# Fitting a nanobody to a strand-rich, acidic surface

A surface made of β-strands poses a problem for a binder: its small nonpolar patches lie among charged side chains and backbone groups that are costly to pull away from water. The site on this target, a bacterial polymer-forming cytoskeletal protein, mixed aspartates and glutamates with threonine, alanine, valine and proline.

Target sequence: MQHGAHIGPSVVVKGDVSAREPITIAGRVEGTIDVSGQIVTIESGSQVHADITAAGIVVGGTIKGTLVAEDRIELRGSAEIDGDLTAPRVAVADGAILRGRVDIAGSRKADLARAS

Starting nanobody (VHH): QVQLQESGGGLVQPGGSLRLSCTASESIRRLIYMGWYRQISGKERELVARIMGLSTLADYSDSVKGRFTITRDNTKNTVYLQMNSLKRGDTAVYYCNATIAYSGSRKDIWGQGTQVTVSS

A model of the two together, with the target as the first chain:
């Protein structure tokens, strides 16, 4: 059984978080989060001031920063994001708040890339 | 601080081919896109081709689609631009670009550029 890392609700991390396994963040992170090839889950109640790069990003908490996902970003209804999103797919649940740009990567519409 | 080094530019006849390469001085963290822009004399810098992050997902401008191919060597921090069927309108300075997530926004890192000249 594969286990991921967990940053609990009372944990505060200031710095760079780097992993090659799934990470769940319920606490507070300031800096950067780089989870190569795996999913980062930001739980409701968390506060993340970080730029995040992962294969997938699932957001239920509060983020200020840029999100880059190789496969997809999912915003749950409790999500509140101030920053830009880049991914091939983005799913947004009712109630999610996003203030920023959404860049759907790998679009077959080259005109979108040229217009930007 | 990451630096980008281009190579492979030069003079070529219409219909010819060139291969550009761009190597980053170190692995790029928080990479959004890596690819190529060009500046045709008297015009604004424009996208040519880019690859998202560490994936194989690529965007091309309409003017180069079908003629240019962008690839990446995941082990060498290097992207390549294979330019086939070159036209005089492809004459430009070609710049390597890396776009990274930075402080809640985006930051561009640029190479110094390499001249491509297509002349009959």
């Amino acid at each position: 059984m594969q286990h991921g890392a967990h940053i609990g609700p009372s944990v505060v991390v200031k710095g760079d978080v780097s992993a090659r396994e799934p990470i769940t963040i319920a606490g507070r992170v300031e800096g950067t989060i780089d989870v190569s090839g795996q999913i980062v889950t930001i739980e409701s109640g968390s506060q993340v001031h970080a730029d995040i790069t992962a294969a997938g990003i699932v957001v239920g908490g509060t983020i200020k920063g840029t999100l880059v996902a190789e496969d997809r970003i999912e915003l749950r209804g409790s999500a509140e994001i101030d920053g830009d999103l880049t991914a091939p797919r983005v799913a947004v649940a009712d109630g999610a708040i996003l203030r920023g740009r959404v860049d759907i990567a790998g679009s077959r519409k080259a005109d979108l890339a040229r217009a930007s | 601080q990451v630096q980008l080094q281009e190579s492979g530019g030069g003079l070529v006849q219409p219909g010819g081919s060139l291969r550009l390469s761009c190597t980053a001085s170190e692995s790029i963290r928080r990479l959004i896109y890596m690819g190529w822009y060009r500046q045709i004399s008297g015009k604004e810098r424009e996208l040519v081709a880019r690859i998202m992050g560490l994936s194989t997902l690529a965007d091309y401008s309409d003017s180069v689609k079908g003629r240019f191919t962008i690839t990446r060597d995941n082990t060498k921090n290097t992207v390549y631009l294979q330019m086939n069927s070159l036209k005089r309108g492809d004459t430009a300075v070609y710049y390597c670009n890396a776009t990274i997530a930075y402080s809640g926004s985006r930051k561009d890192i640029w190479g110094q550029g390499t001249q491509v000249t297509v002349s009959s």

All structures here were predicted, and the binding outcomes were computed from their interfaces rather than measured. Numbering runs sequentially along each chain, not by an antibody scheme, and residues belong to the binder unless marked as the target's.

At the start, Ile32 and Tyr33 of CDR1 lay against target Thr86, while Met52 and Leu57 of CDR2 covered target Pro88. The CDR3 backbone hydrogen-bonded to target Asp51 and Thr66.

## 1. Leucine 57 to valine

The predicted consequence of mutating leucine 57 to valine was strengthened binding. Leucine had rested on target Pro88, whereas valine touched both target Pro88 and Ala105. Met52 also reached target Ala69 and Glu70, though Arg29 lost its salt bridge to target Asp34. The shorter side chain may have let CDR2 settle closer. This variant became the current lead.

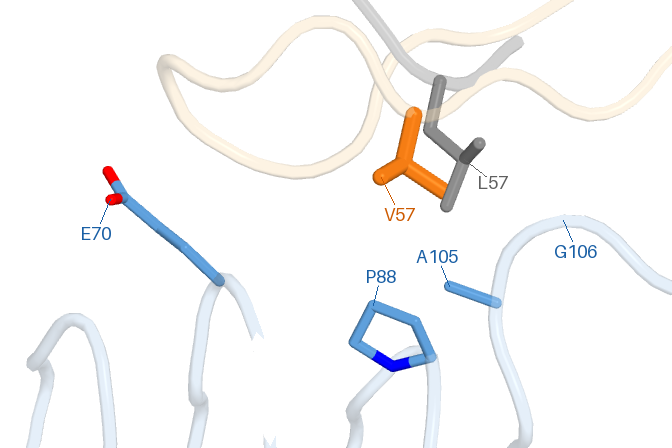
Leucine 57 (old side chain, gray) to valine (new, orange), with target Glu70, Pro88 and Ala105 in blue. In every panel, a dashed line is a polar contact in that particular model; the text goes by what most predictions agree on, which may be fewer bonds.

## 2. Valine 57 to tyrosine

In the modelled complex, valine 57 to tyrosine was an affinity-reducing change. The ring kept target Pro88 but traded target Ala105 for Gly106, and Met52 parted from target Glu70. As with leucine, extra bulk seemed to fit this patch less well. Valine stayed.

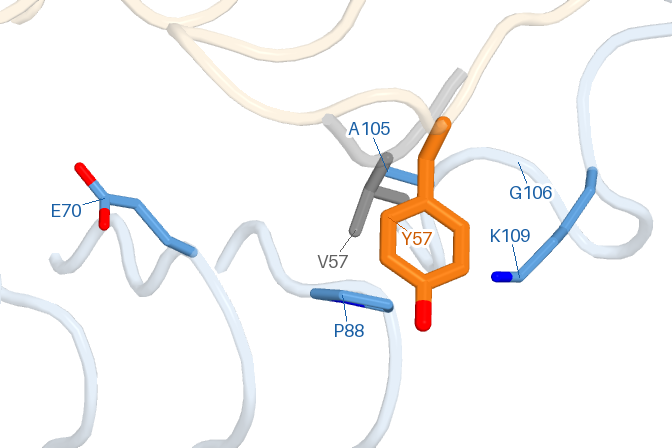
Valine 57 to tyrosine, with target Pro88, Ala105 and Gly106.

## 3. Methionine 52 to leucine

By the model's reckoning, methionine 52 to leucine made a stronger binder than the current lead. Leucine retained target Glu70, Ala87, Pro88 and Ala105 while giving up target Ala69 and Thr86. Since it touched less, the gain may have come from a better shape or from having less flexibility to lose on binding. Leu52 was carried forward.

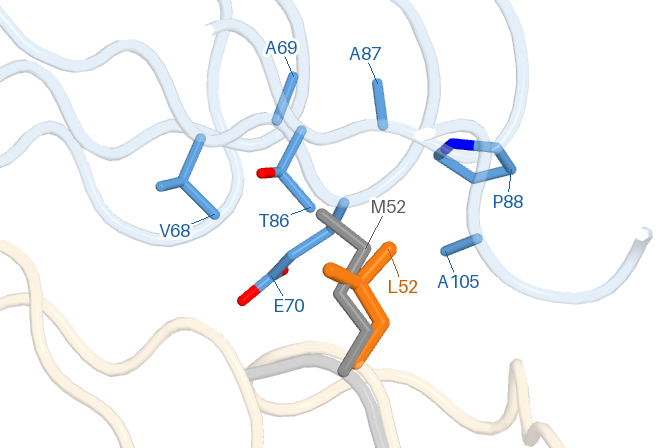
Methionine 52 to leucine, with target Glu70, Ala87, Pro88 and Ala105.

## 4. Valine 57 to isoleucine, arginine 106 to aspartate

Mutating valine 57 to isoleucine and arginine 106 to aspartate greatly weakened predicted binding, and the binder could not be placed reliably. Arg106 in CDR3 had made a hydrogen bond to target Thr86 and a salt bridge to target Asp103. An aspartate would plausibly repel that acid, although the larger isoleucine may also have contributed. Both were discarded.

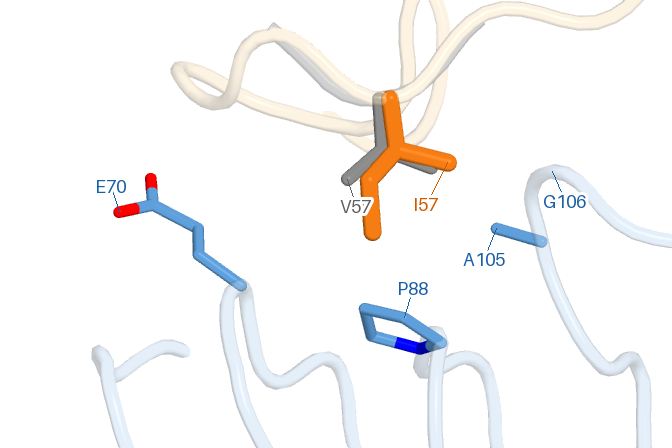
Valine 57 to isoleucine, laid onto the earlier design's pose, with target Pro88 and Ala105.

## 5. Arginine 50 to serine

For the binder in its computed complex, arginine 50 to serine reduced affinity. This CDR2 arginine had only grazed target Asp103, and serine made no lasting contact. Backbone hydrogen bonds to target Glu70 and Asp51 were lost elsewhere. A positive charge near an acid may help even without close contact. Arg50 remained.

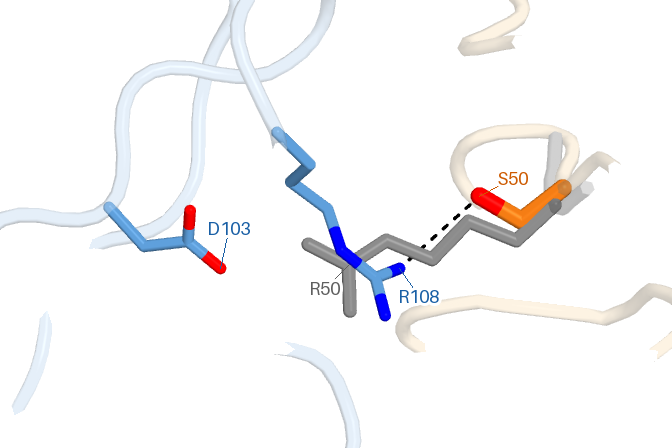
Arginine 50 to serine, with target Asp103 and Arg108.

## 6. Aspartate 59 to leucine

The model judged the aspartate 59 to leucine variant a much weaker binder than the current lead. Asp59 in CDR2 had hydrogen-bonded to the backbone of target Gly106. Leucine could only lean against it, probably leaving a polar group without a partner. Val57 also lost target Ala105, and the mutation was dropped.

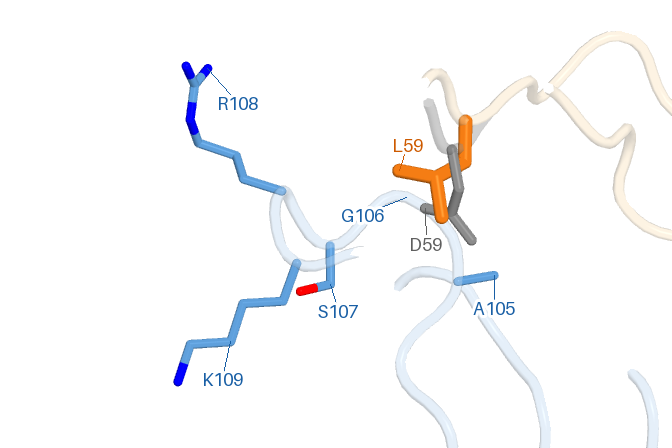
Aspartate 59 to leucine, with target Gly106, Ser107 and Arg108.

## 7. Tyrosine 33 and aspartate 108 to asparagine

The expected consequence of changing both tyrosine 33 and aspartate 108 to asparagine was sharply weakened binding. No dependable arrangement of the complex emerged. Tyr33 had covered target Thr86, Asp103 and Ala105 and hydrogen-bonded to that aspartate, whereas Asp108 in CDR3 had no regular target partner. Losing the ring was the likelier cause, but this step could not separate the two. Neither mutation was kept.

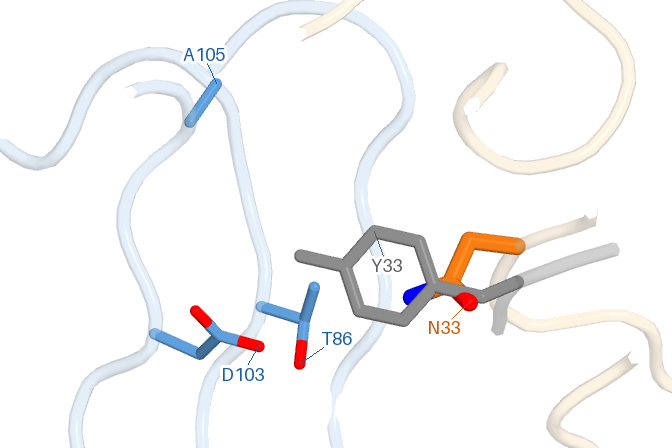
Tyrosine 33 to asparagine, with target Thr86, Asp103 and Ala105.

## 8. Alanine 101 to tyrosine

Alanine 101 to tyrosine was predicted to be a strongly affinity-reducing change. The alanine's methyl group had nestled against target Asp51 and Thr66, the same residues that held the CDR3 backbone. With tyrosine, the binder's placement became uncertain, suggesting there was no room for a ring. Alanine stayed.

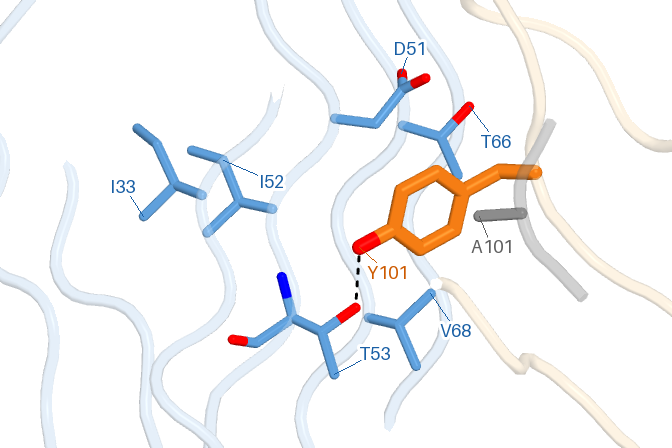
Alanine 101 to tyrosine, with target Asp51, Thr53 and Thr66.

## 9. Threonine 99 to arginine

As modelled, threonine 99 to arginine gave a far weaker binder than the current lead. Neither residue at this CDR3 position touched the target consistently. Arg106 lost its hydrogen bond to target Thr86, perhaps because the added charge disturbed the loop, but the contacts did not explain so large a drop. The mutation was set aside.

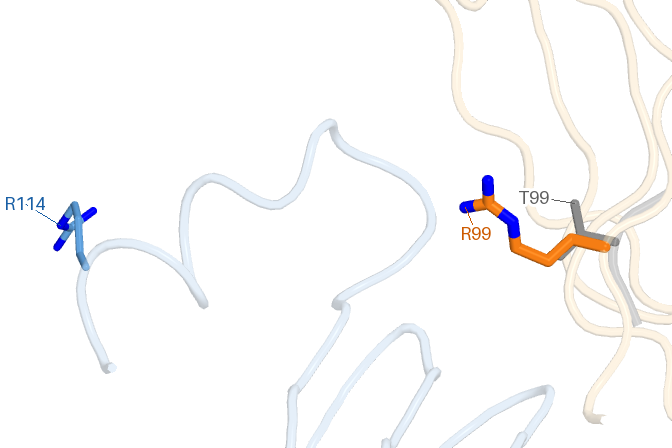
Threonine 99 to arginine, with target Arg114.

## 10. Glycine 104 to tyrosine

The computed consequence of glycine 104 to tyrosine was strengthened binding. This CDR3 glycine had offered only backbone hydrogen bonds to target Asp51 and Thr66. Tyrosine kept them, lay across target His49, Ala50 and Gly65, and hydrogen-bonded to the histidine's backbone. Ser105 also gained a backbone bond to target Thr66. The ring apparently claimed unused surface, and Tyr104 joined the current lead.

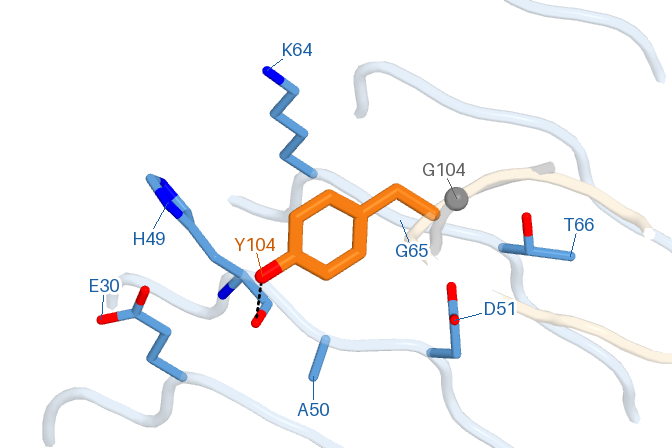
Glycine 104 to tyrosine, with target His49, Ala50, Asp51 and Gly65.

## 11. Serine 55 to isoleucine

In the predicted complex, serine 55 to isoleucine reduced affinity greatly. Both side chains at this CDR2 position rested against target Glu70, so the contacts offered no clear explanation. A bulky hydrocarbon may have shielded the carboxylate from water without compensation. Serine was retained.

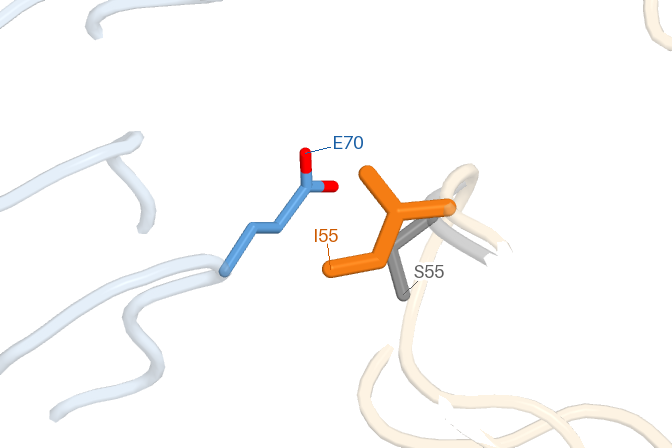
Serine 55 to isoleucine, with target Glu70.

## 12. Threonine 99 to glutamate, serine 103 to arginine

By the model's estimate, threonine 99 to glutamate with serine 103 to arginine made a stronger binder than the current lead. The contacts were unchanged: position 99 had no stable target partner, and position 103 kept its backbone bond to target Asp51. Arginine might have been attracted to the acidic surface, or glutamate might have steadied CDR3, but neither could be credited alone. Both were carried forward.

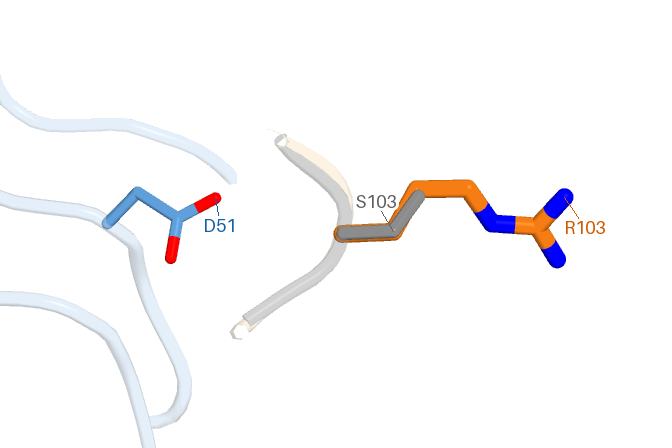
Serine 103 to arginine, with target Asp51.

## 13. Arginine 30 to glycine, leucine 54 to phenylalanine

Together, arginine 30 to glycine and leucine 54 to phenylalanine strengthened predicted binding. Arg30 had leaned on target Thr32, while glycine merely brushed target Thr53. Neighbouring Arg29 now touched target Asp16 and hydrogen-bonded to target Ser18 and the backbone of target Val17. In CDR2, Phe54 kept leucine's backbone bond to target Glu70, while Tyr104 lost its own to target Thr66. Glycine may have freed CDR1 to reposition Arg29, though its effect was not isolated. Both mutations entered the current lead.

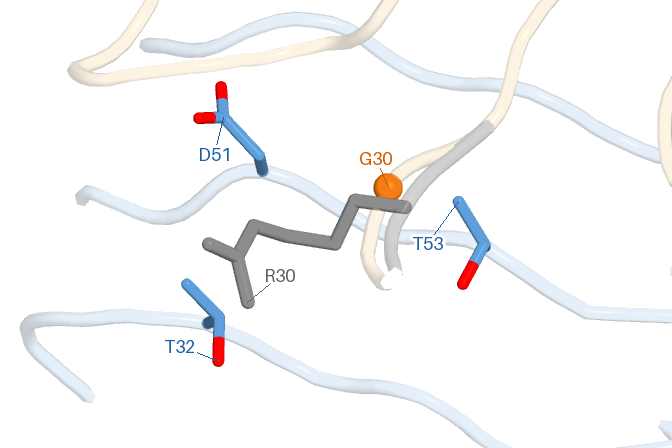
Arginine 30 to glycine, with target Thr32, Asp51 and Thr53.

## 14. Isoleucine 32 to valine, tyrosine 33 to isoleucine

In the modelled complex, isoleucine 32 to valine with tyrosine 33 to isoleucine was a strongly affinity-reducing change. Val32 still met target Val68 and Thr86. Ile33 kept only target Thr86, losing target Ala105 and the hydrogen bond to target Asp103, and Arg29 shed its new contacts. This pointed toward the missing tyrosine without clearing valine. The pair was rejected.

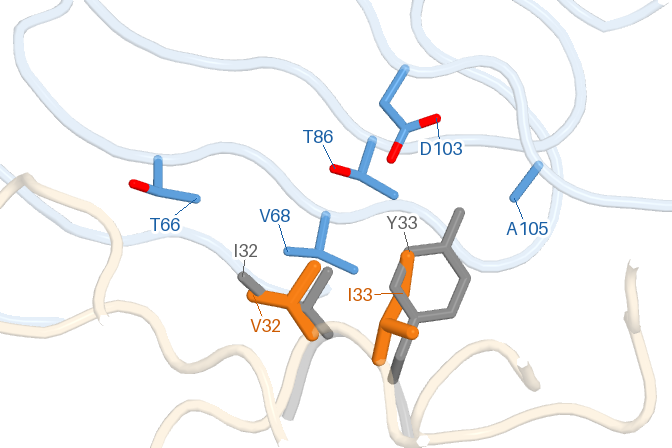
Isoleucine 32 to valine and tyrosine 33 to isoleucine, with target Val68, Thr86, Asp103 and Ala105.

## 15. Aspartate 59 to methionine, tyrosine 104 to valine

The model rated the variant with aspartate 59 to methionine and tyrosine 104 to valine a weaker binder than the current lead. Both replacements stayed in contact, but the hydrogen bonds to the backbone of target Gly106 and His49, respectively, disappeared. Arg50 also lost a salt bridge to target Asp103, and Val57 left its patch. Nonpolar contact seemed a poor substitute at one or both positions, and neither mutation was kept.

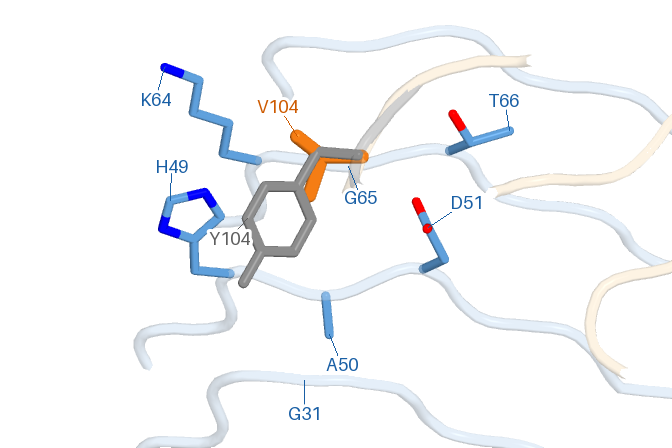
Tyrosine 104 to valine, with target His49, Ala50 and Gly65.

## 16. Glycine 53 to valine, tyrosine 104 to phenylalanine

The predicted consequence of glycine 53 to valine with tyrosine 104 to phenylalanine was weakened binding. Phenylalanine covered the same surface but had no hydroxyl to bond to the backbone of target His49. Val53, like glycine, made only glancing contact, while Phe54 and Ser55 lost their hold on target Glu70. The missing hydroxyl, a distorted CDR2, or both could have been responsible. The current lead stood.

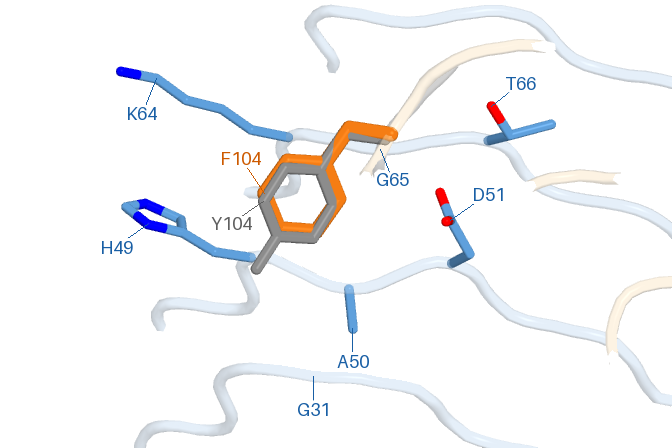
Tyrosine 104 to phenylalanine, with target His49, Ala50 and Gly65.

## 17. Leucine 52 to tyrosine

For the binder in its computed complex, leucine 52 to tyrosine cut affinity sharply. Tyrosine left target Glu70, reached target Val68 and Thr86, and hydrogen-bonded to the backbone of target Ala69 and Thr86. However, the binder shifted, and although Phe54 gained contacts, Arg29 lost target Asp16, Val17 and Ser18. The larger ring apparently won local contacts at the expense of overall fit. Leucine stayed.

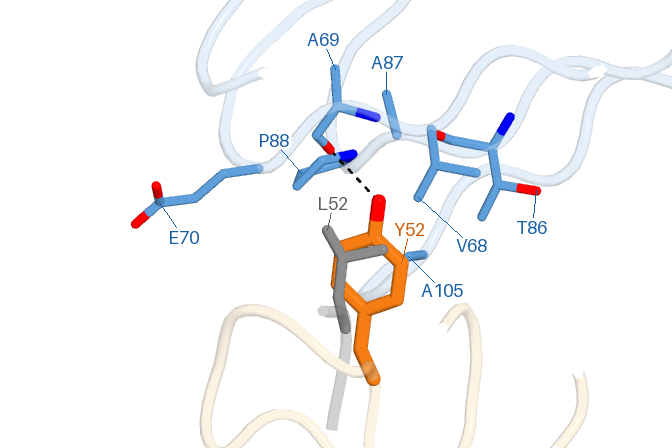
Leucine 52 to tyrosine, with target Val68, Ala69, Thr86 and Pro88.

## 18. Alanine 101 to arginine

By the model's reckoning, alanine 101 to arginine made a far weaker binder than the current lead. Alanine had fitted against target Asp51 and Thr66. Arginine might in principle have paired with that acid, yet no reliable complex emerged. As with tyrosine, size was the probable obstacle, and alanine remained.

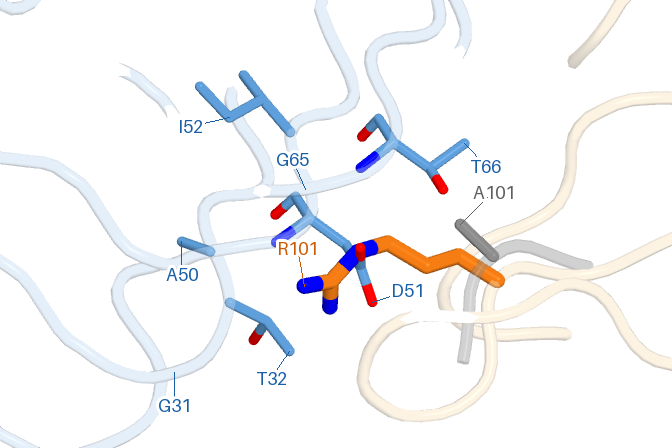
Alanine 101 to arginine, laid onto the earlier design's pose, with target Asp51 and Thr66.

## 19. Tyrosine 33 to asparagine

Mutating tyrosine 33 to asparagine greatly weakened predicted binding. Asparagine scarcely reached target Asp103 and lost target Thr86 and Ala105. Hydrogen bonds from Arg29 to target Val17 and from Tyr102 to target Asp51 also vanished. Unlike steps 7 and 14, this step isolated the loss of Tyr33, supporting the inference that its reach and hydrogen bond anchored the interface. Tyrosine was retained.

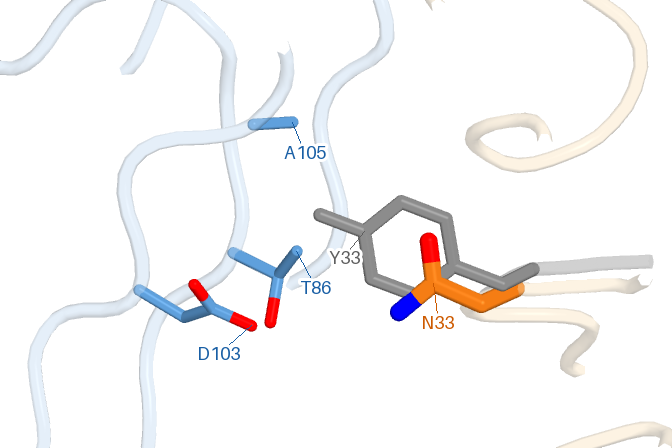
Tyrosine 33 to asparagine, with target Thr86, Asp103 and Ala105.

## The resulting design

The best design was the one from step 13, predicted to bind far better than the start and modelled with a confident interface. Its new residues were Gly30, Leu52, Phe54, Val57, Glu99, Arg103 and Tyr104.

Final sequence: QVQLQESGGGLVQPGGSLRLSCTASESIRGLIYMGWYRQISGKERELVARILGFSTVADYSDSVKGRFTITRDNTKNTVYLQMNSLKRGDTAVYYCNAEIAYRYSRKDIWGQGTQVTVSS

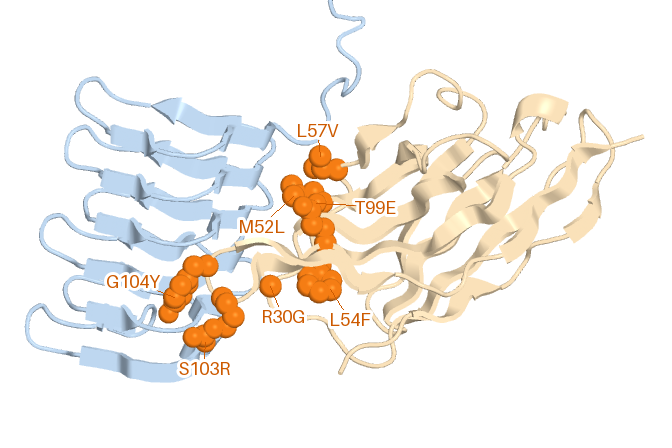
The final complex, with the target pale blue, the binder pale orange and side chains that differ from the start as orange spheres.

## What this target wants

The predictions favored tyrosine at positions 33 and 104, where a ring could cover surface while hydrogen-bonding to target Asp103 or the backbone of target His49. They favored compact aliphatic residues, Leu52 and Val57, over target Pro88 and Ala105, and a small Ala101 where the CDR3 backbone met target Asp51 and Thr66.

Around these, the favored polar partners were Arg50 for target Asp103 and Asp59 for the backbone of target Gly106. Arg29 and Arg106 ended in salt bridges with target Asp34 and Asp84, though neither was tested alone. Gly30 with Phe54, and Glu99 with Arg103, were supported only as pairs.

The predictions argued against large side chains at 52, 57 and 101, hydrophobic replacements at 55 and 59, arginine at 99, and removing Tyr33. Added bulk was best placed where it left the binder's seating and existing hydrogen bonds intact.